# Antibody mutations against an archease domain

An arginine on a loop of the target, an archease domain-containing protein from Acidobacteriota, reaches between the heavy and light chains of a designed antibody Fv. Nothing here is measured: all structures and effects on binding are computed predictions.

Target sequence: MDFEEIEHTADWAFRVRGRSLAKLLENAAHAMAALDGLGSAGKSSVMRETEVEGVDRETLLVNWLNEILYLEQTHREVYDRFHILEVSDTHLRAQFYGCTSGDRVTHIKAATFHNLQIEQTPEGFEATVVLDV

Starting antibody: VH: QVQLVQSGAEVKKPGASVKVSCKASGYTFTTYAINWMRQAPGQGLEWMGWIDPLNGNTKYADKFQGRVTFTLDTSISTAYMELSRLRSDDTAVYYCARERDGPWGFLYWGQGTLVTVSS VL: DVVMTQSPLSLPVTLGQPASISCRSSQSLVYFFVLNLLHWYLQKPGQSPQLLIYKASNRLSGVPDRFSGSGSGTDFTLKISRVEAEDVGVYYCMQDLQEPDTFGQGTKLEIK

This is the structural model for those sequences.
């Protein structure tokens, strides 16, 4: 199970898993895109590459999701396919794909640190992310 | 281009051990877990577990727990699967595979390593 | 464990005709709205398995468009609109919703 929506009274939240940190990060981006509901239906006219830093895994995850949101707003695009090319606990390089958003606007303001802990379990990495909407 | 190249075929006697290697290239080795599957002659595929090269964490399917060990040599981008106390029903082709970057499924597979266990 | 059941197990098909393979899981593979964690592989004779379809209906880049996947929940179908000689091999469905990852028994497609 790579992610699931968690009932939250005022905000959106999801739980995400991955056998590797890269899969956790990719699955988190996919979960955020799924909750936003603005996807490109798998057809892409845009590809972007970015690098993200963080002081730890939790910061890296939050900065990753917020970079996606920032680029979507800045370029008026929607992304729904994400590939981690390199990752460590404090750095990632990624490619991602999407299309122009037109008049569509996300409801998601930011990914937050609220109760965020990336846990290592026998089944890999797991985290619960709370989004500010 | 992502590539997984496995060691050659082996013939073993019951009770022995075998160690199959899987050398990865075309990507940063520590980014994605290496999964192991096997396929007995004329039968389907069976998942054995995985190892994460970033941290060395392993998961073994219950059927193989206690007989299989996954290890790494990150300096040469290589994963290993060792299966001990071999039985004749361990005769199979053993595969390493890597998850797709992006959504789901095993996109990259090694060529397979035939292990024959016979007396 | 999630049990994956394919039918038919043997599928002789006339060249150029359609083929259809069914896969059923012992529990729903739907995760988070409409994500169906079901994938299709082709293993050609003497080769490693190759991914064709991921998440039930998404064709991998480079896979011919005569291949299509459909289904949701517990029932999934792989279709080939016009079978070609290169399509011969064993088709597997696989789920990765719950560990252990499990495969169907395989469907052997042959030209008759």
């Amino acid at each position: 199970m790579d992610f699931e929506e968690i009932e939250h009274t005022a905000d959106w939240a999801f739980r995400v898993r991955g056998r590797s940190l890269a899969k956790l990060l990719e699955n988190a981006a996919h979960a955020m895109a799924a909750l936003d509901g603005l996807g490109s239906a798998g057809k892409s006219s845009v590809m972007r590459e970015t690098e993200v830093e963080g002081v730890d895994r939790e910061t890296l995850l939050v900065n990753w999701l917020n970079e996606i949101l920032y680029l979507e707003q800045t370029h008026r695009e929607v992304y729904d396919r994400f590939h981690i090319l390199e990752v460590s606990d404090t750095h990632l390089r990624a490619q991602f794909y999407g299309c122009t958003s037109g008049d569509r606007v996300t409801h998601i303001k930011a990914a937050t640190f609220h109760n965020l802990q990336i846990e290592q379990t026998p089944e890999g990495f797991e985290a619960t992310v709370v989004l500010d909407v | 281009q992502v590539q997984l190249v496995q060691s050659g075929a082996e013939v073993k006697k019951p009770g022995a051990s075998v160690k199959v290697s899987c050398k990865a290239s075309g990507y940063t080795f520590t980014t994605y877990a290496i999964n192991w599957m096997r396929q007995a002659p004329g039968q389907g595929l069976e998942w054995m577990g995985w190892i994460d090269p970033l941290n060395g964490n392993t998961k073994y399917a219950d059927k193989f727990q206690g007989r299989v060990t996954f290890t790494l040599d990150t300096s040469i981008s290589t994963a290993y699967m060792e299966l001990s106390r071999l039985r004749s029903d361990d005769t199979a082709v053993y595969y390493c595979a890597r998850e797709r970057d992006g959504p789901w499924g095993f996109l990259y597979w090694g060529q397979g390593t035939l292990v024959t266990v016979s007396s | 464990d999630v049990v994956m059941t394919q039918s038919p197990l043997s599928l002789p098909v006339t060249l150029g005709q359609p083929a259809s393979i069914s896969c059923r899981s012992s529990q729903s593979l739907v995760y988070f709205f409409v994500l169906n964690l079901l994938h299709w592989y082709l293993q050609k004779p003497g080769q490693s398995p190759q991914l064709l379809i991921y998440k039930a209906s998404n064709r991998l880049s480079g896979v011919p468009d005569r291949f299509s996947g459909s289904g949701s929940g517990t029932d999934f179908t792989l279709k080939i609109s016009r079978v070609e000689a290169e399509d011969v091999g064993v088709y597997y469905c696989m789920q990765d919703l719950q560990e252990p990852d499990t495969f169907g028994q395989g469907t052997k497609l042959e030209i008759k």

Numbering runs sequentially along each chain, not by an antibody scheme. Residues marked heavy or light belong to the antibody, and all others to the target. Each candidate is made from the best design so far, the incumbent, and compared with it.

## Light E99D

Light Glu99, in CDR-L3, forms a salt bridge with that arginine, Arg19, while lying near the like-charged Glu123. Shortening it to aspartate gives a large predicted loss. The candidate cannot be placed reliably on the target, but a shorter side chain may struggle to reach Arg19.

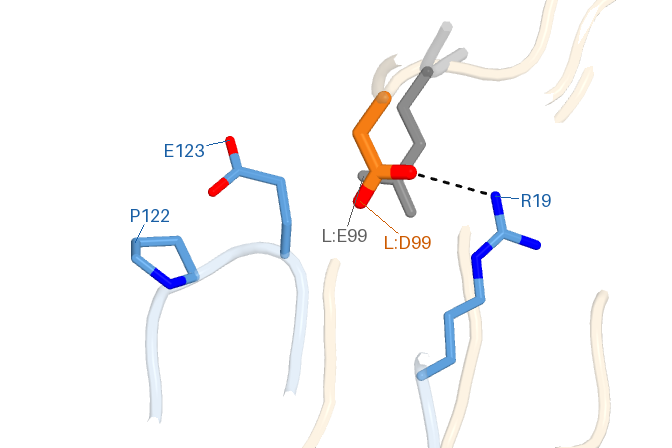
Light E99D is shown with Arg19, Pro122 and Glu123, the old side chain in gray, the new in orange and target residues in blue. Each close-up shows one of several predicted models, with close polar atoms joined by dashes; the description keeps to bonds found in a majority of the models.

## Light E99L

Leucine removes the charge of light Glu99, and with it both the attraction to Arg19 and any repulsion from Glu123. This is predicted to weaken binding greatly, and no dependable arrangement emerges. Together with the aspartate result, it suggests that the position needs both charge and reach.

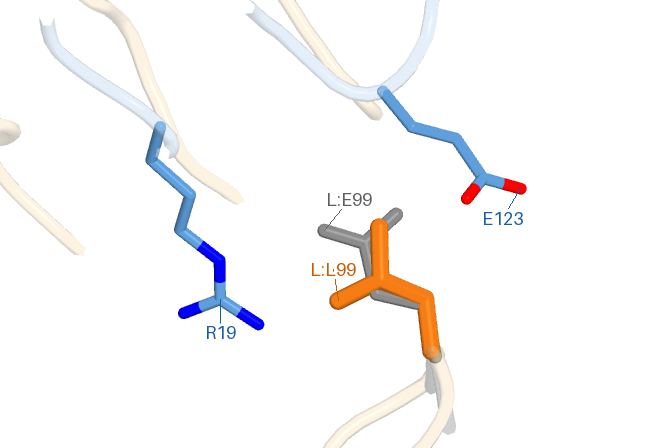
Light E99L is laid onto the earlier design's pose, beside Arg19 and Glu123.

## Heavy Y32R

Heavy Tyr32, in CDR-H1, rests against helix residues Ala22 and Glu26 and hydrogen-bonds to Glu26 and the Ile84 backbone. With arginine there, the candidate comes out far behind in the prediction. Its contacts are uncertain; a charge complementary to Glu26 apparently cannot replace the fitted ring and hydroxyl.

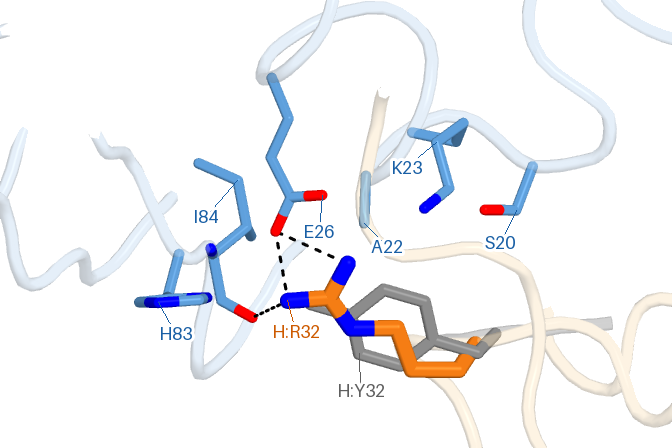
Heavy Y32R appears with Ser20, Ala22, Lys23, Glu26, His83 and Ile84.

## Heavy Y32D

Aspartate puts a short acid where heavy Tyr32 meets Ala22, Glu26 and Ile84. The result is a predicted loss, again without a trustworthy structure. Since neither charge serves, the likely common cause is the missing tyrosine's packing and hydrogen bonding.

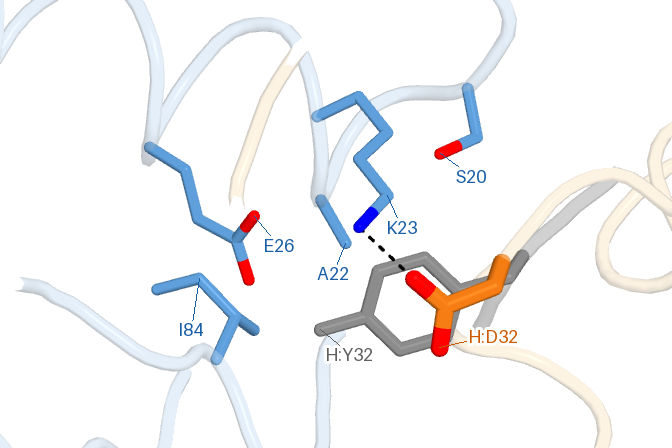
Heavy Y32D is drawn with Ser20, Ala22, Lys23, Glu26 and Ile84.

## Light L35D

Light Leu35, in CDR-L1, lies against Phe3. Replacing it with aspartate is predicted to stabilize the complex, and this candidate becomes the incumbent. The new side chain only grazes His30. A polar group may suit a partly exposed position, but the contacts do not explain the gain.

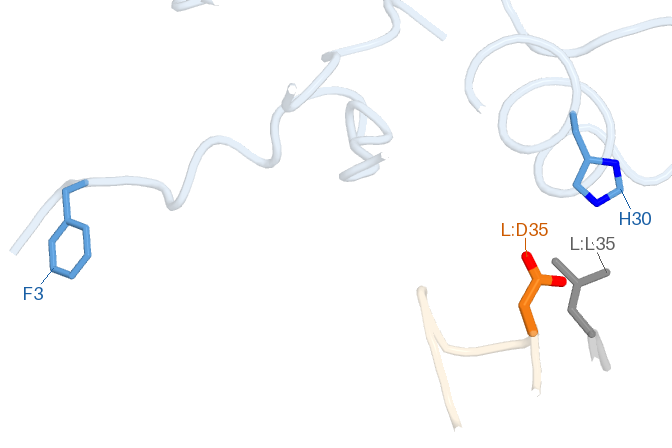
Light L35D is shown with Phe3 and His30.

## Heavy N57Q

Heavy Asn57, in CDR-H2, hydrogen-bonds to Gln120, and glutamine extends its amide by one methylene. A large predicted gain follows, so the mutation is carried forward. Heavy Gln57 keeps the Gln120 bond and adds one to the Thr121 backbone, while heavy Lys59 gains a salt bridge with Glu123. The extra reach probably improves the fit along this target loop.

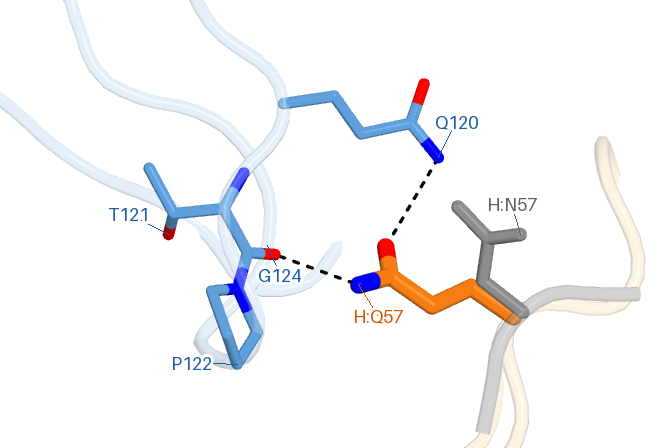
Heavy N57Q appears beside Gln120, Thr121, Pro122 and Gly124.

## Heavy Q57L

Leucine replaces the heavy Gln57 amide that bonds to Gln120 and Thr121. This candidate is expected to be a much weaker binder. Its placement is unresolved, but leucine's side chain cannot hydrogen-bond, which suggests that the loop needs a polar partner.

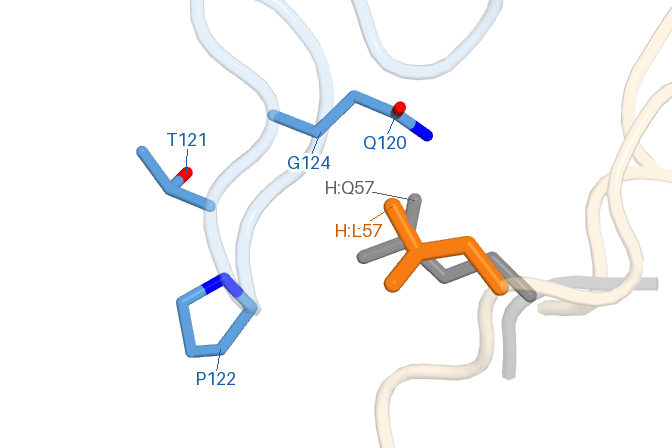
Heavy Q57L appears beside Gln120, Thr121, Pro122 and Gly124.

## Heavy A33Y

Heavy Ala33, in CDR-H1, makes only glancing contact with Arg19 and Ser20. Tyrosine here is predicted to destabilize the complex severely. No reliable binding mode results, perhaps because the ring has no room so close to the Arg19 loop.

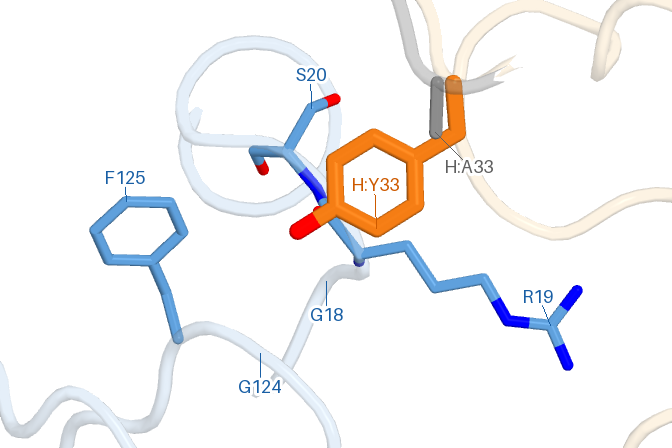
Heavy A33Y is laid onto the earlier design's pose, with Gly18, Arg19, Ser20, Gly124 and Phe125.

## Light F32T

In the incumbent, light Phe32 of CDR-L1 leans on Phe14. Exchanging it for threonine leaves predicted binding about level, and the incumbent stays. Threonine just brushes Arg15, so the ring's contact seems to contribute little.

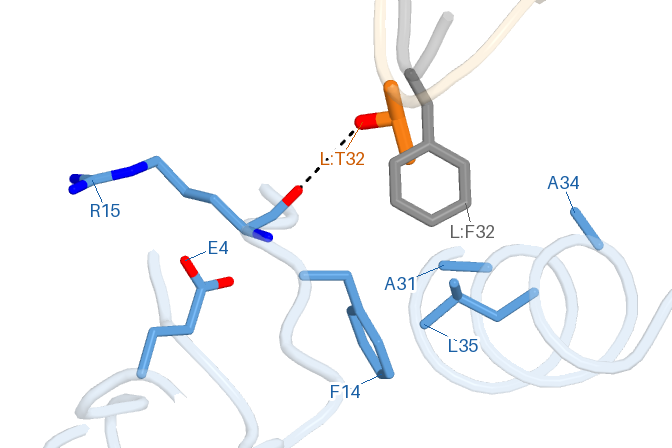
Light F32T is shown with Glu4, Phe14, Arg15, Ala31, Ala34 and Leu35.

## Heavy K59I

Heavy Lys59, in CDR-H2, pairs with Glu123. The isoleucine candidate comes out far behind in the prediction. It settles against Pro122 without the salt bridge. Heavy Gln57 also loses its bond to Gln120, heavy Trp47 its contact with Arg19, and heavy Thr28 its contact with Glu86. This wider disturbance may matter more than the charge alone.

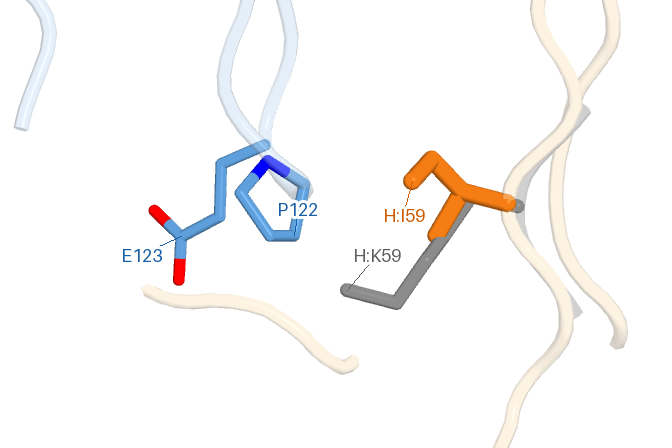
Heavy K59I is drawn with Pro122 and Glu123.

## Light F32H

Histidine offers a polar ring where light Phe32 meets Phe14. The prediction is essentially unchanged, and the mutation is not kept. Histidine bonds to the Arg15 backbone and touches Val16, while heavy Thr28 and heavy Glu99 lose their packing against Glu86 and Lys23, respectively. As with threonine, the position appears tolerant.

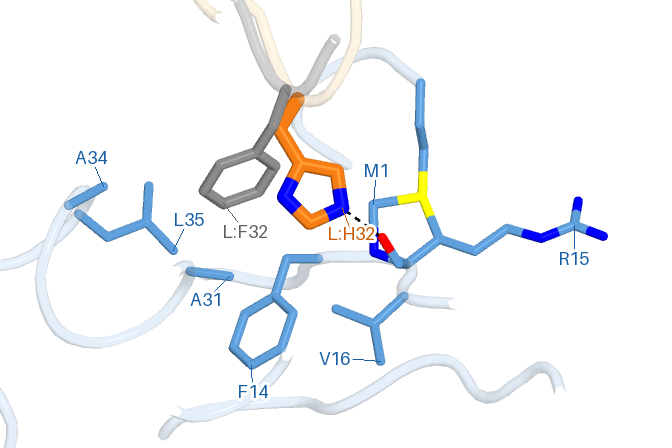
Light F32H appears among target residues including Phe14, Arg15 and Val16.

## Heavy G102S

Heavy Gly102, in CDR-H3, hydrogen-bonds through its backbone to Lys23 and Glu26. Serine brings no clear predicted gain or loss, so glycine remains. The serine only skims Lys23, Glu26, Arg81 and Phe82; heavy Tyr32 picks up His83, and the heavy Lys59 salt bridge disappears. These shifts may roughly cancel.

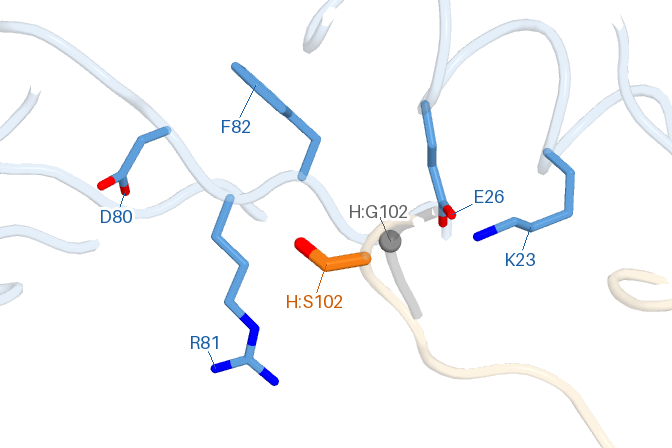
Heavy G102S is shown with Lys23, Glu26, Asp80, Arg81 and Phe82.

## Heavy W50T

Heavy Trp50, in CDR-H2, lies across Arg19, Glu123 and Gly124. Reducing it to threonine is predicted to weaken binding sharply, leaving the geometry uncertain. A small side chain presumably cannot span both target loops as the broad indole does.

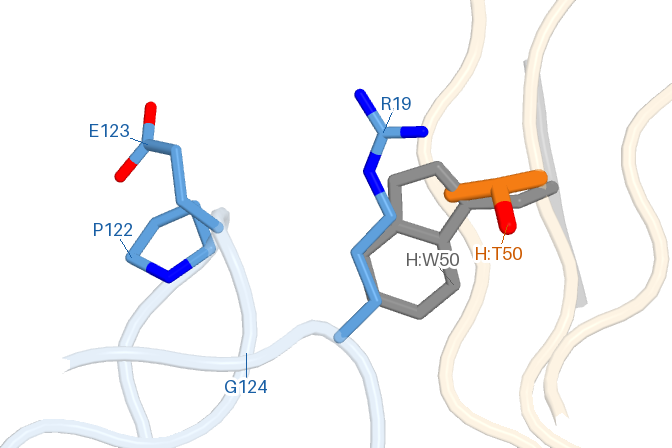
Heavy W50T is laid onto the earlier design's pose, with Arg19, Pro122, Glu123 and Gly124.

## Heavy P103D

Heavy Pro103, in CDR-H3, sits at the edge of contact with Lys23 and Asn27. With aspartate, the candidate comes out ahead in the prediction and becomes the incumbent. The backbone of heavy Asp103 bonds to Lys23, a bond that heavy Gly102 gives up. Heavy Glu99 gains a hydrogen bond to Ser20, and heavy Asp101 loses its packing against His83. Removing proline may let the loop settle, and an acid plausibly suits the nearby lysine, although no salt bridge appears.

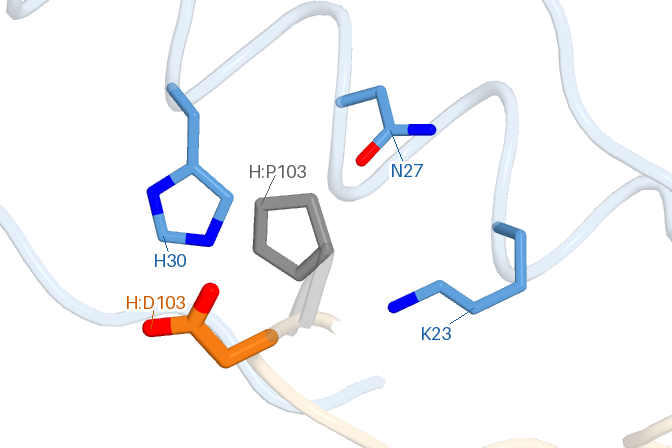
Heavy P103D is drawn with Lys23, Asn27 and His30.

## Light F33G

Light Phe33, in CDR-L1, covers Ala34 and Leu35 on the target helix. The glycine candidate is expected to be a weaker binder. Glycine makes no lasting contact, and heavy Glu99 loses its Ser20 bond. Light Phe32 reaches the target's Leu35 and the heavy Thr31 backbone bonds to Ser20, but these apparently cannot offset the lost hydrophobic cover.

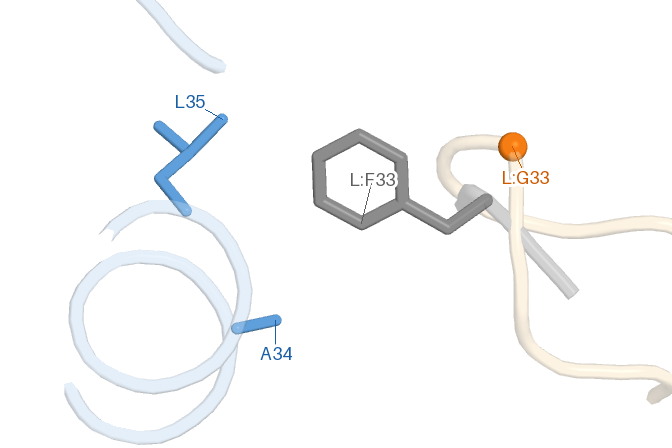
Light F33G appears with the target's Ala34 and Leu35.

## Heavy N35Y

Heavy Asn35, in CDR-H1, hydrogen-bonds to Arg19. Enlarging it to tyrosine is predicted to destabilize the complex. Tyrosine still bonds to Arg19 and the light chain gains contacts, but heavy Trp47 and heavy Trp50 both lose their packing against the arginine, as does heavy Tyr32 against Glu26. The added bulk likely pries Arg19 from its aromatic neighbors.

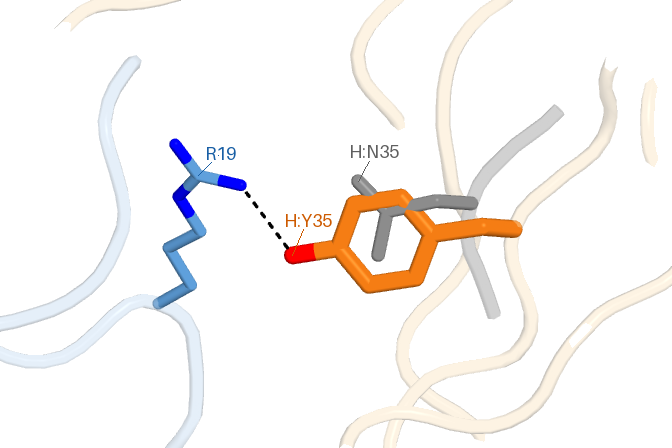
Heavy N35Y is shown with Arg19.

## Light L35D + heavy N57Q + heavy P103D

The best design in the series combines these mutations and is expected to be a much stronger binder than the starting antibody. Its interface is modelled with confidence.

Final antibody: VH: QVQLVQSGAEVKKPGASVKVSCKASGYTFTTYAINWMRQAPGQGLEWMGWIDPLNGQTKYADKFQGRVTFTLDTSISTAYMELSRLRSDDTAVYYCARERDGDWGFLYWGQGTLVTVSS VL: DVVMTQSPLSLPVTLGQPASISCRSSQSLVYFFVDNLLHWYLQKPGQSPQLLIYKASNRLSGVPDRFSGSGSGTDFTLKISRVEAEDVGVYYCMQDLQEPDTFGQGTKLEIK

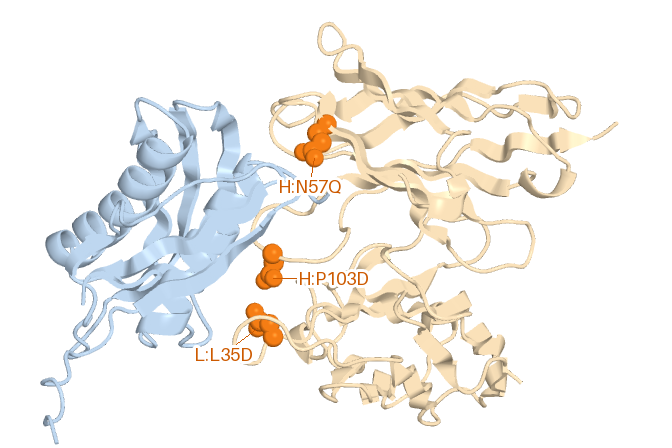
The whole final complex shows the target in pale blue and the antibody in pale orange, with side chains that differ from the start as orange spheres.

## What the target wants

The predictions favor a close-fitting pocket for Arg19: acids at light Glu99 and light Asp101, aromatic walls at heavy Trp47 and heavy Trp50, and compact residues at heavy Ala33 and heavy Asn35. The roles of light Asp101 and heavy Trp47 rest on modelled contacts alone.

Along the loop from Gln120 to Gly124, they favor the long polar side chains of heavy Gln57 and heavy Lys59, although the lysine's salt bridge is absent from the final model. Against the helix, they favor rings at heavy Tyr32 and light Phe33, with aspartate preferred at heavy 103 and light 35. Light 32 and heavy 102 tolerate the replacements tried.

The predictions argue against shortening or neutralizing light Glu99, crowding Arg19 with larger side chains, removing the rings at heavy 32, heavy 50 or light 33, and putting branched hydrocarbons at heavy 57 or heavy 59.